The surface covered by this nanobody ran along a short strand and its flanking loops and across neighbouring helices, offering exposed backbone, hydrophobic side chains and a few polar groups. It belonged to a thioesterase domain-containing protein from Actinomycetes. Nothing was measured: every structure was computed, and every effect on binding was predicted by a model.

The target: MTQNIMDAARINLVSVSPTEASATMPVEGNTQPFGVLHGGATALLLETVGSYAAHAHAQLSGCVAVGTELSVSHLRSVRKGTVHAFAQAQHTGKSSAVYVITVRDDTERIIATGRLTCRILEAPAQS

The starting nanobody: EVQLVESGGGVVQPGGSLRLSCAASGSDFRPFLMAWYRQAPGKQRELVALIFSDGITKSADSVKGRFTISRVNAKDTVYLQMNSLRPEDTALYYCYMVFPRGSRVPEYWGQGTLVTVSS

A model of the two together, with the target as the first chain:
């Protein structure tokens, strides 16, 4: 039985494509000691949803995607419910991809925004 | 619990056409990716065409211009329109789909539908 950090955070992928991806994550179980969603958990969600979109893009050319930079601005705290991340492609090139991600609470207020930059690399040891 | 059911295979003469279809059942979620693979006798399974939910597609070079993949998201159904068929297209054609399940992206395969191109 293998558990990864996305399972531990209970991230649910909703949609994945080269141009868009979305996922959700509960606040419960992902809080810092004072009961607010941990900013690092939010960053994990942004990285995850952006990375899946990047991998879908890389798949079109038989390549892999590697994240090289994540930036996150935390705009509002949230104490309960579910947060919803949406990644949209800003650039999908042969060697790089860039996604802008917004995270919203259940009332559709933006709680975080960020950007994931990826390199597109040839798959290792593949013919 | 997800099951993929292919249909539309058969015997056809060179230059002819067939349309394959595959429907998914048993999932509450729309698949991310739908695809067709094929395996000819003595050969490895190979990708024929794929389509993402945003409509972006890729086809193998050997079928470009002859085969067209499409999908109907409301029915979780993928199609492969096969035109200008050649004997080398003879193969068992497999439906393939990738679905969300939590943080995971499990892959599902159909049982295969046989396409035979012969005179």
């Amino acid at each position: 039985m293998t558990q990864n950090i996305m399972d531990a955070a209970r991230i649910n992928l909703v949609s994945v494509s080269p141009t868009e991806a979305s996922a959700t994550m509960p606040v419960e179980g992902n809080t810092q000691p004072f009961g607010v969603l941990h900013g690092g958990a939010t960053a994990l969600l942004l990285e995850t949803v952006g990375s899946y979109a990047a991998h879908a893009h890389a798949q079109l050319s038989g390549c892999v995607a590697v994240g090289t930079e994540l930036s996150v601005s935390h705009l509002r705290s949230v104490r309960k419910g579910t947060v919803h991340a949406f990644a949209q492609a800003q650039h999908t090139g042969k060697s790089s991809a860039v996604y802008v991600i917004t995270v919203r609470d259940d009332t559709e207020r933006i709680i975080a925004t960020g950007r994931l930059t990826c390199r597109i690399l040839e798959a290792p040891a593949q013919s | 619990e997800v099951q993929l059911v292919e249909s539309g295979g058969g015997v056809v003469q060179p230059g002819g056409s067939l349309r394959l279809s595959c429907a998914a059942s048993g999932s509450d979620f729309r698949p991310f990716l739908m695809a067709w693979y094929r395996q000819a006798p003595g050969k490895q399974r190979e990708l024929v065409a794929l389509i993402f939910s945003d409509g972006i597609t890729k086809s193998a070079d050997s079928v470009k211009g002859r085969f067209t993949i499409s999908r109907v998201n409301a029915k979780d159904t993928v199609y492969l329109q096969m035109n200008s068929l050649r004997p080398e297209d003879t193969a068992l054609y497999y439906c393939y789909m990738v679905f969300p399940r939590g943080s995971r992206v499990p892959e599902y395969w159909g049982q295969g539908t046989l396409v035979t191109v012969s005179s």

Numbering is sequential along each chain, not by an antibody scheme. At the start, the binder's CDR1 touched target V16, its CDR2 covered target S17, P18, T19, A56 and L60, and its CDR3 reached target T2, M6, D7, I11, L13 and Y52. Each mutant was made from the parent sequence, meaning the leading design at that point.

## Mutant 1

L33S was predicted to impair binding severely. Binder L33 had only grazed target Q59, yet with serine the nanobody could not be placed reliably. So faint a contact does not explain this; perhaps the leucine supported the binder's own loops.

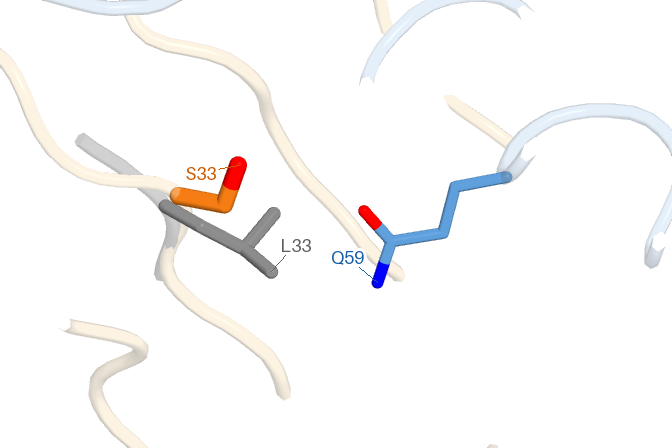
L33S near target Q59, overlaid on the parent's pose, with old side chains gray, new ones orange and target residues blue, as in every close-up. In every panel, a dashed line is a polar contact in that particular model; only those that persist from model to model count as bonds in the text.

## Mutant 2

In comparison to the parent sequence, the binder carrying F32S showed a predicted loss of affinity. Serine still touched target V16, but CDR3 changed its grip. Binder G102 gained a hydrogen bond to target N12, while binder P100 left target L13 and binder S103 lost its backbone bonds to target I11 and Y52. The ring may have helped position that loop.

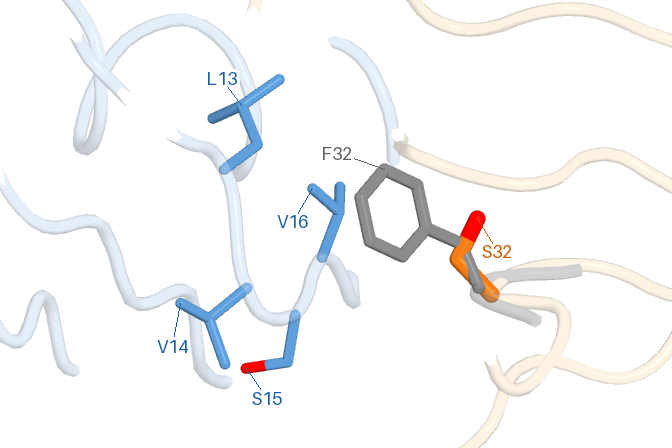
F32S beside target L13, V14, S15 and V16.

## Mutant 3

When introduced together, F52I, P100S and S103G sharply impaired predicted binding, leaving no dependable pose. Binder F52 had covered target S17, P18, A56 and L60, binder P100 had rested on target L13, and binder S103 had hydrogen-bonded to target D7. All three side chains shrank or lost rigidity, so none could be singled out.

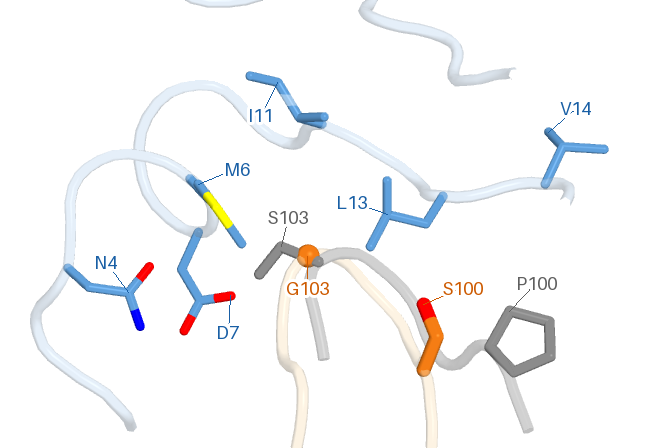
S103G and P100S near target M6, D7, I11 and L13.

## Mutant 4

F52V, P100I and S103R were expected to weaken binding greatly. The complex again became uncertain. Valine offers far less surface than phenylalanine, and arginine may have been too bulky for serine's place against target M6, despite the acidic D7 nearby.

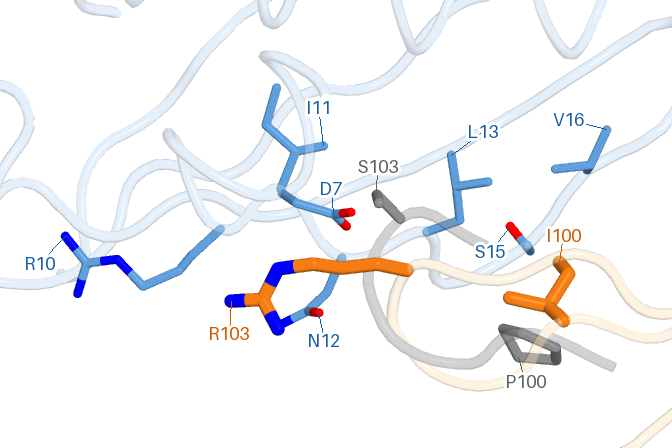
S103R and P100I near target D7, I11, L13 and V16.

## Mutant 5

Compared with the parent sequence, the binder carrying D54G, I56V and S103R showed a steep predicted loss of affinity. No reliable arrangement emerged. Glycine removed the carboxylate that had bonded to target S17 and T19, valine trimmed a side chain lying on target P18 and L60, and arginine could again have crowded CDR3.

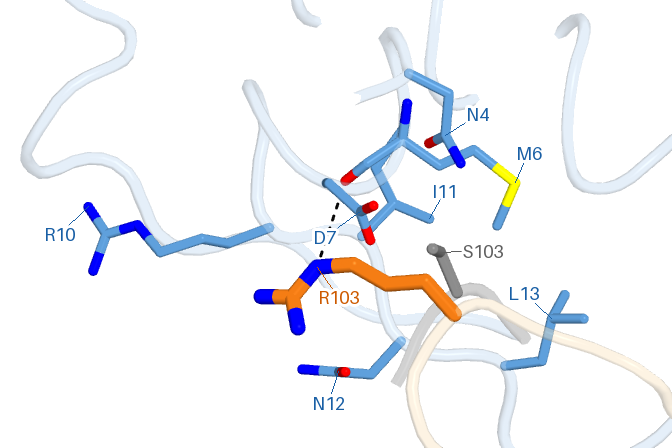
S103R near target M6, D7, I11 and L13.

## Mutant 6

Introducing L33R, T57S and K58R badly impaired modelled binding. The docking was unresolved. Binder T57 had only brushed target L60, whereas binder K58 had lain against it and bonded to its backbone. Arginine kept that charge but changed its geometry, and replacing L33 had already been costly alone.

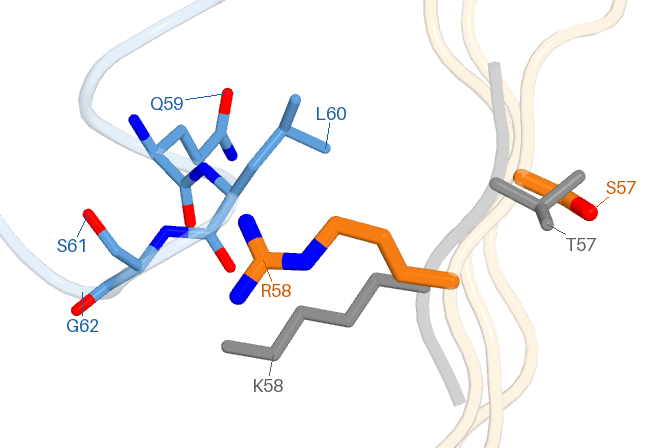
K58R and T57S, overlaid on the parent's pose, near target Q59, L60 and S61.

## Mutant 7

V98L was predicted to improve binding. Neither residue made lasting contact with the target, but binder F32 now reached target V14. The larger leucine may have worked indirectly, adjusting the packing beneath the loops. V98L joined the parent sequence.

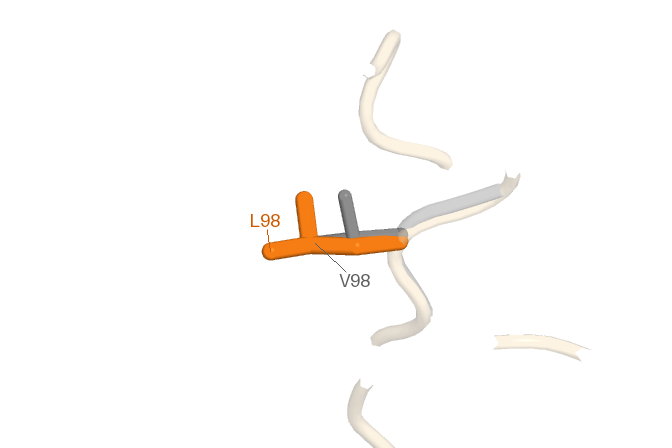
V98L, with no target residue close enough to draw.

## Mutant 8

Against this new parent, the binder carrying D54R, S103P and R104H showed a large predicted drop in affinity. Its position became unclear. Arginine cannot accept hydrogen bonds as binder D54 had, proline lacks serine's hydroxyl and backbone NH, and the shorter, mostly neutral histidine is a poor substitute in binder R104's salt bridge with target D7.

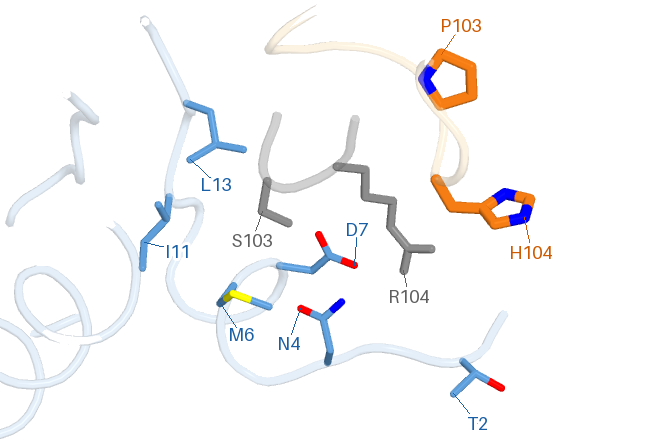
S103P and R104H, overlaid on the parent's pose, near target M6, D7 and I11.

## Mutant 9

When introduced into this binder, T57E, V105L and E107D strongly impaired predicted binding. Binder L105 added target L13 to its contact with Y52, binder S103 settled against target I11, and neither new acid engaged the target. CDR2, however, loosened: its F52 left target L60, and its D54 lost packing against target S17 and a bond to the T19 backbone. Those losses may have outweighed the gains.

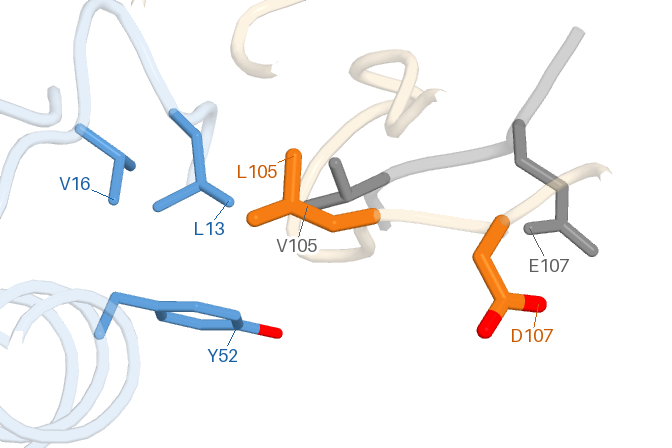
V105L and E107D, with target L13, V16 and Y52.

## Mutant 10

L50I, K58Q and S103P were predicted to do great harm to binding. No trustworthy complex formed. Binder L50 and K58 had both bordered target L60, the former only lightly. Proline may also have disrupted the backbone pairing of binder position 103 with target I11.

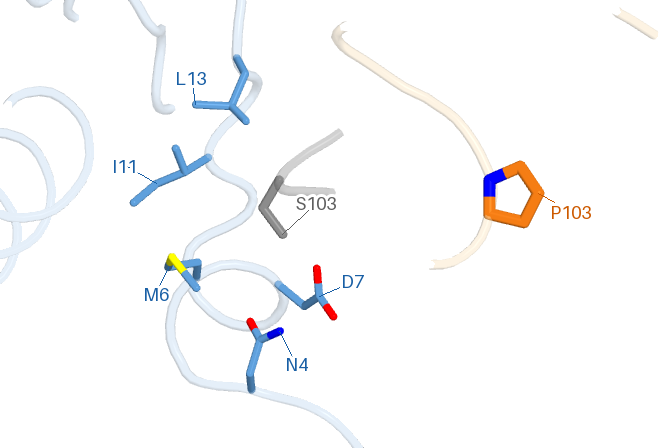
S103P, overlaid on the parent's pose, near target M6, D7 and I11.

## Mutant 11

Relative to the parent sequence, the binder carrying F32L, I56V and G102D showed much lower predicted affinity. Its placement was unreliable. Binder F32 had spanned target L13 through V16, and binder G102 had paired backbone to backbone with target L13. That close approach may leave little room for a side chain.

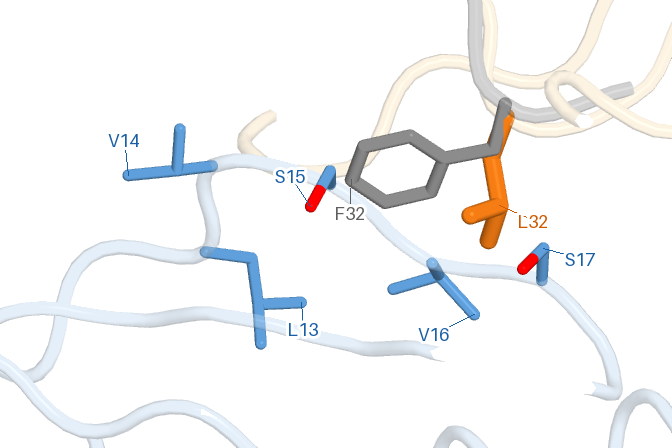
F32L, overlaid on the parent's pose, beside target L13 through S17.

## Mutant 12

Bringing in F32T, K58V and S103W greatly impaired computed binding. The pose was again doubtful. Smaller residues replaced those covering the target's strand and L60, while tryptophan put a bulky ring where serine had fitted among target M6, D7, I11 and Y52.

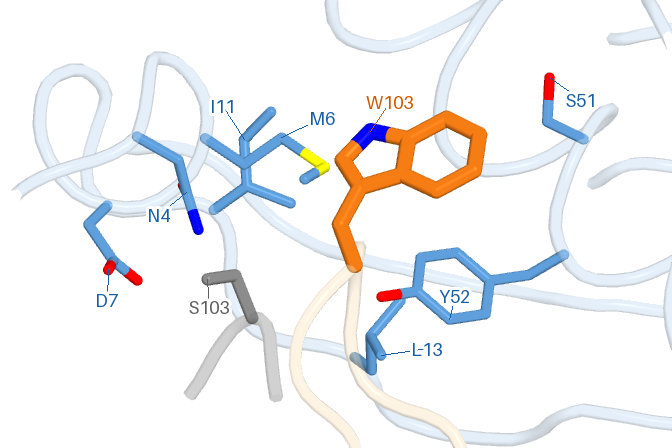
S103W, overlaid on the parent's pose, near target M6, D7, I11 and Y52.

## Mutant 13

V105L alone was expected to impair binding. Leucine again reached target L13 as well as Y52, and binder D54 again lost its bond to the target's T19 backbone. Extra bulk in CDR3 may have nudged CDR2 out of place in this parent.

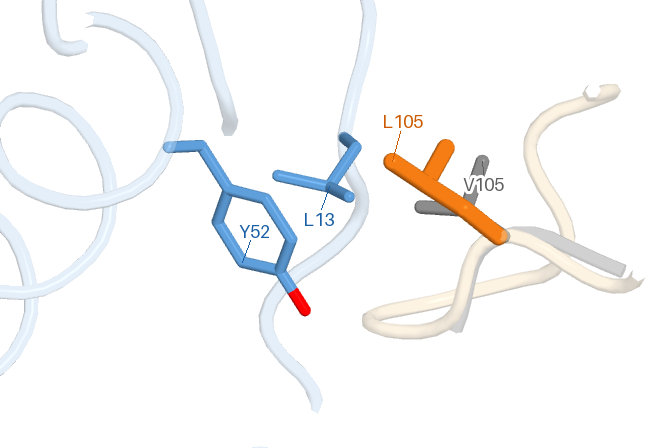
V105L beside target L13 and Y52.

## Mutant 14

In comparison to the parent sequence, the binder carrying K58R, P100V and G102V showed a major predicted loss of affinity. It found no clear seat. Besides the change next to target L60, two branched valines replaced the proline and glycine that probably shaped CDR3 against target L13.

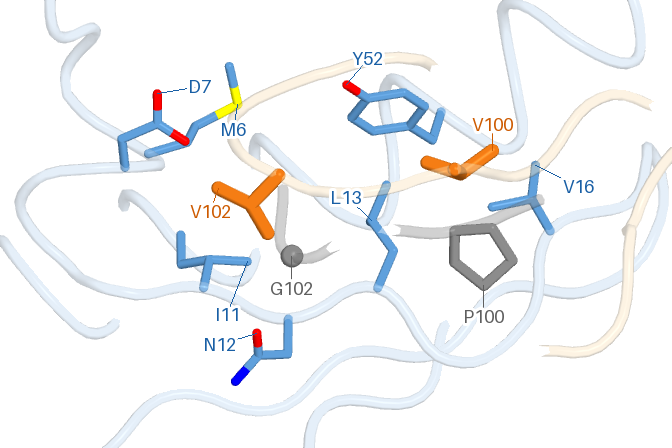
G102V and P100V, overlaid on the parent's pose, near target I11, N12 and L13.

## Mutant 15

When introduced together, F32L, I56L and G102R severely impaired predicted binding. The interface could not be modelled with confidence. Both leucines preserved hydrophobic character, which made arginine at the backbone contact with target L13 a plausible, though unproven, culprit.

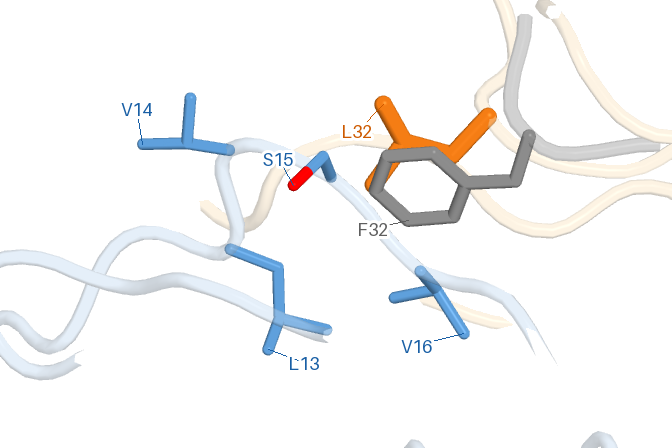
F32L beside target L13, V14, S15 and V16.

## Mutant 16

F52I, D54T and S103D were predicted to reduce binding drastically. No convincing pose remained. CDR2 gave up both its broad ring and the carboxylate serving target S17 and T19, while the new aspartate in CDR3 risked repulsion from target D7.

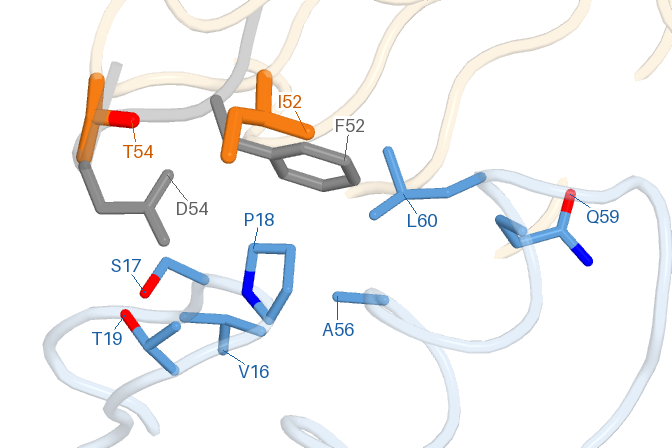
F52I and D54T near target S17, P18, T19, A56 and L60.

## Mutant 17

Compared with the parent sequence, the binder carrying I56T, P106V and E107D showed a predicted gain in affinity. Threonine, branched like isoleucine, kept the contacts with target P18 and L60, while binder positions 106 and 107 stayed off the interface. Binder D54 now also pressed against target T19, and binder S103 against target I11. The credit could not be divided, and all three mutations were carried forward.

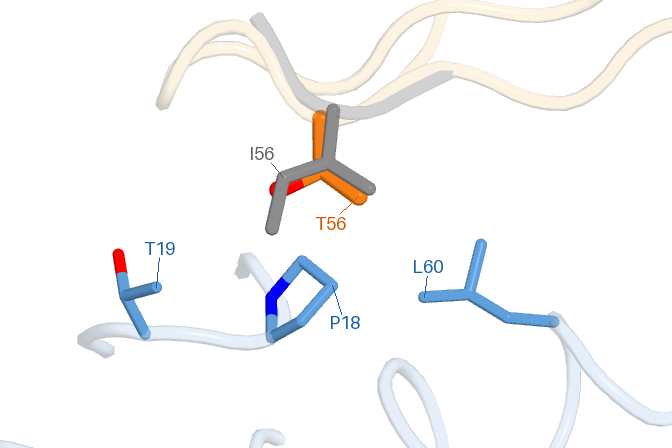
I56T beside target P18, T19 and L60.

## Mutant 18

When introduced into this binder, F32S, T57E and V105L improved predicted binding. Binder S32 still touched target V16 and now bonded to its backbone. Binder L105 lay against target L13, V16 and Y52, where valine had only skimmed L13 and Y52. Binder P100 gained target V14, binder S103 lost its side contact with target I11, and binder E57 stayed clear of the target.

F32S and V105L had each been unfavorable alone. Shrinking one neighbour of target V16 may have made room for enlarging the other, although T57E and the changed parent could also have mattered. All three were kept.

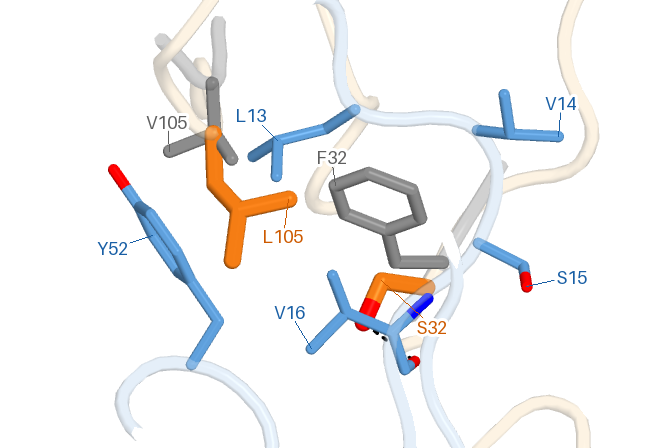
V105L and F32S around target L13, V16 and Y52.

## What the target wanted

Mutant 18 was the best design overall, with a confidently modelled interface and far better predicted binding than the start. It carried F32S, I56T, T57E, V98L, V105L, P106V and E107D.

Its sequence: EVQLVESGGGVVQPGGSLRLSCAASGSDFRPSLMAWYRQAPGKQRELVALIFSDGTEKSADSVKGRFTISRVNAKDTVYLQMNSLRPEDTALYYCYMLFPRGSRLVDYWGQGTLVTVSS

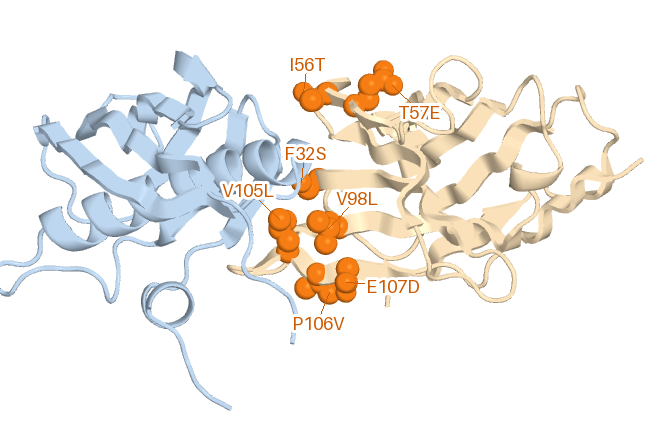
The final complex, with the target pale blue, the binder pale orange and side chains differing from the start as orange spheres.

The predictions favored a CDR3 that paired with the backbone of target I11 and L13 through a glycine at binder position 102 and a small, hydroxyl-bearing serine at 103. These were flanked by P100 against the target's strand and R104 forming a salt bridge with target D7.

In CDR2, they favored an aromatic ring at 52 over target P18, A56 and L60, an aspartate at 54 for target S17 and T19, a compact threonine at 56, and a lysine at 58 reaching the backbone of target L60. Around target V16, they favored serine at binder position 32 together with leucine at 105, and behind the interface, leucines at 33 and 98.

The changes to avoid were replacing binder L33, making F32S or V105L in isolation, and putting bulk, charge or proline at 102 or 103. Every mutant altering binder F52, D54, K58, P100, G102, S103 or R104 fared far worse in the model, but each carried several mutations, so the individual requirements remain inferences.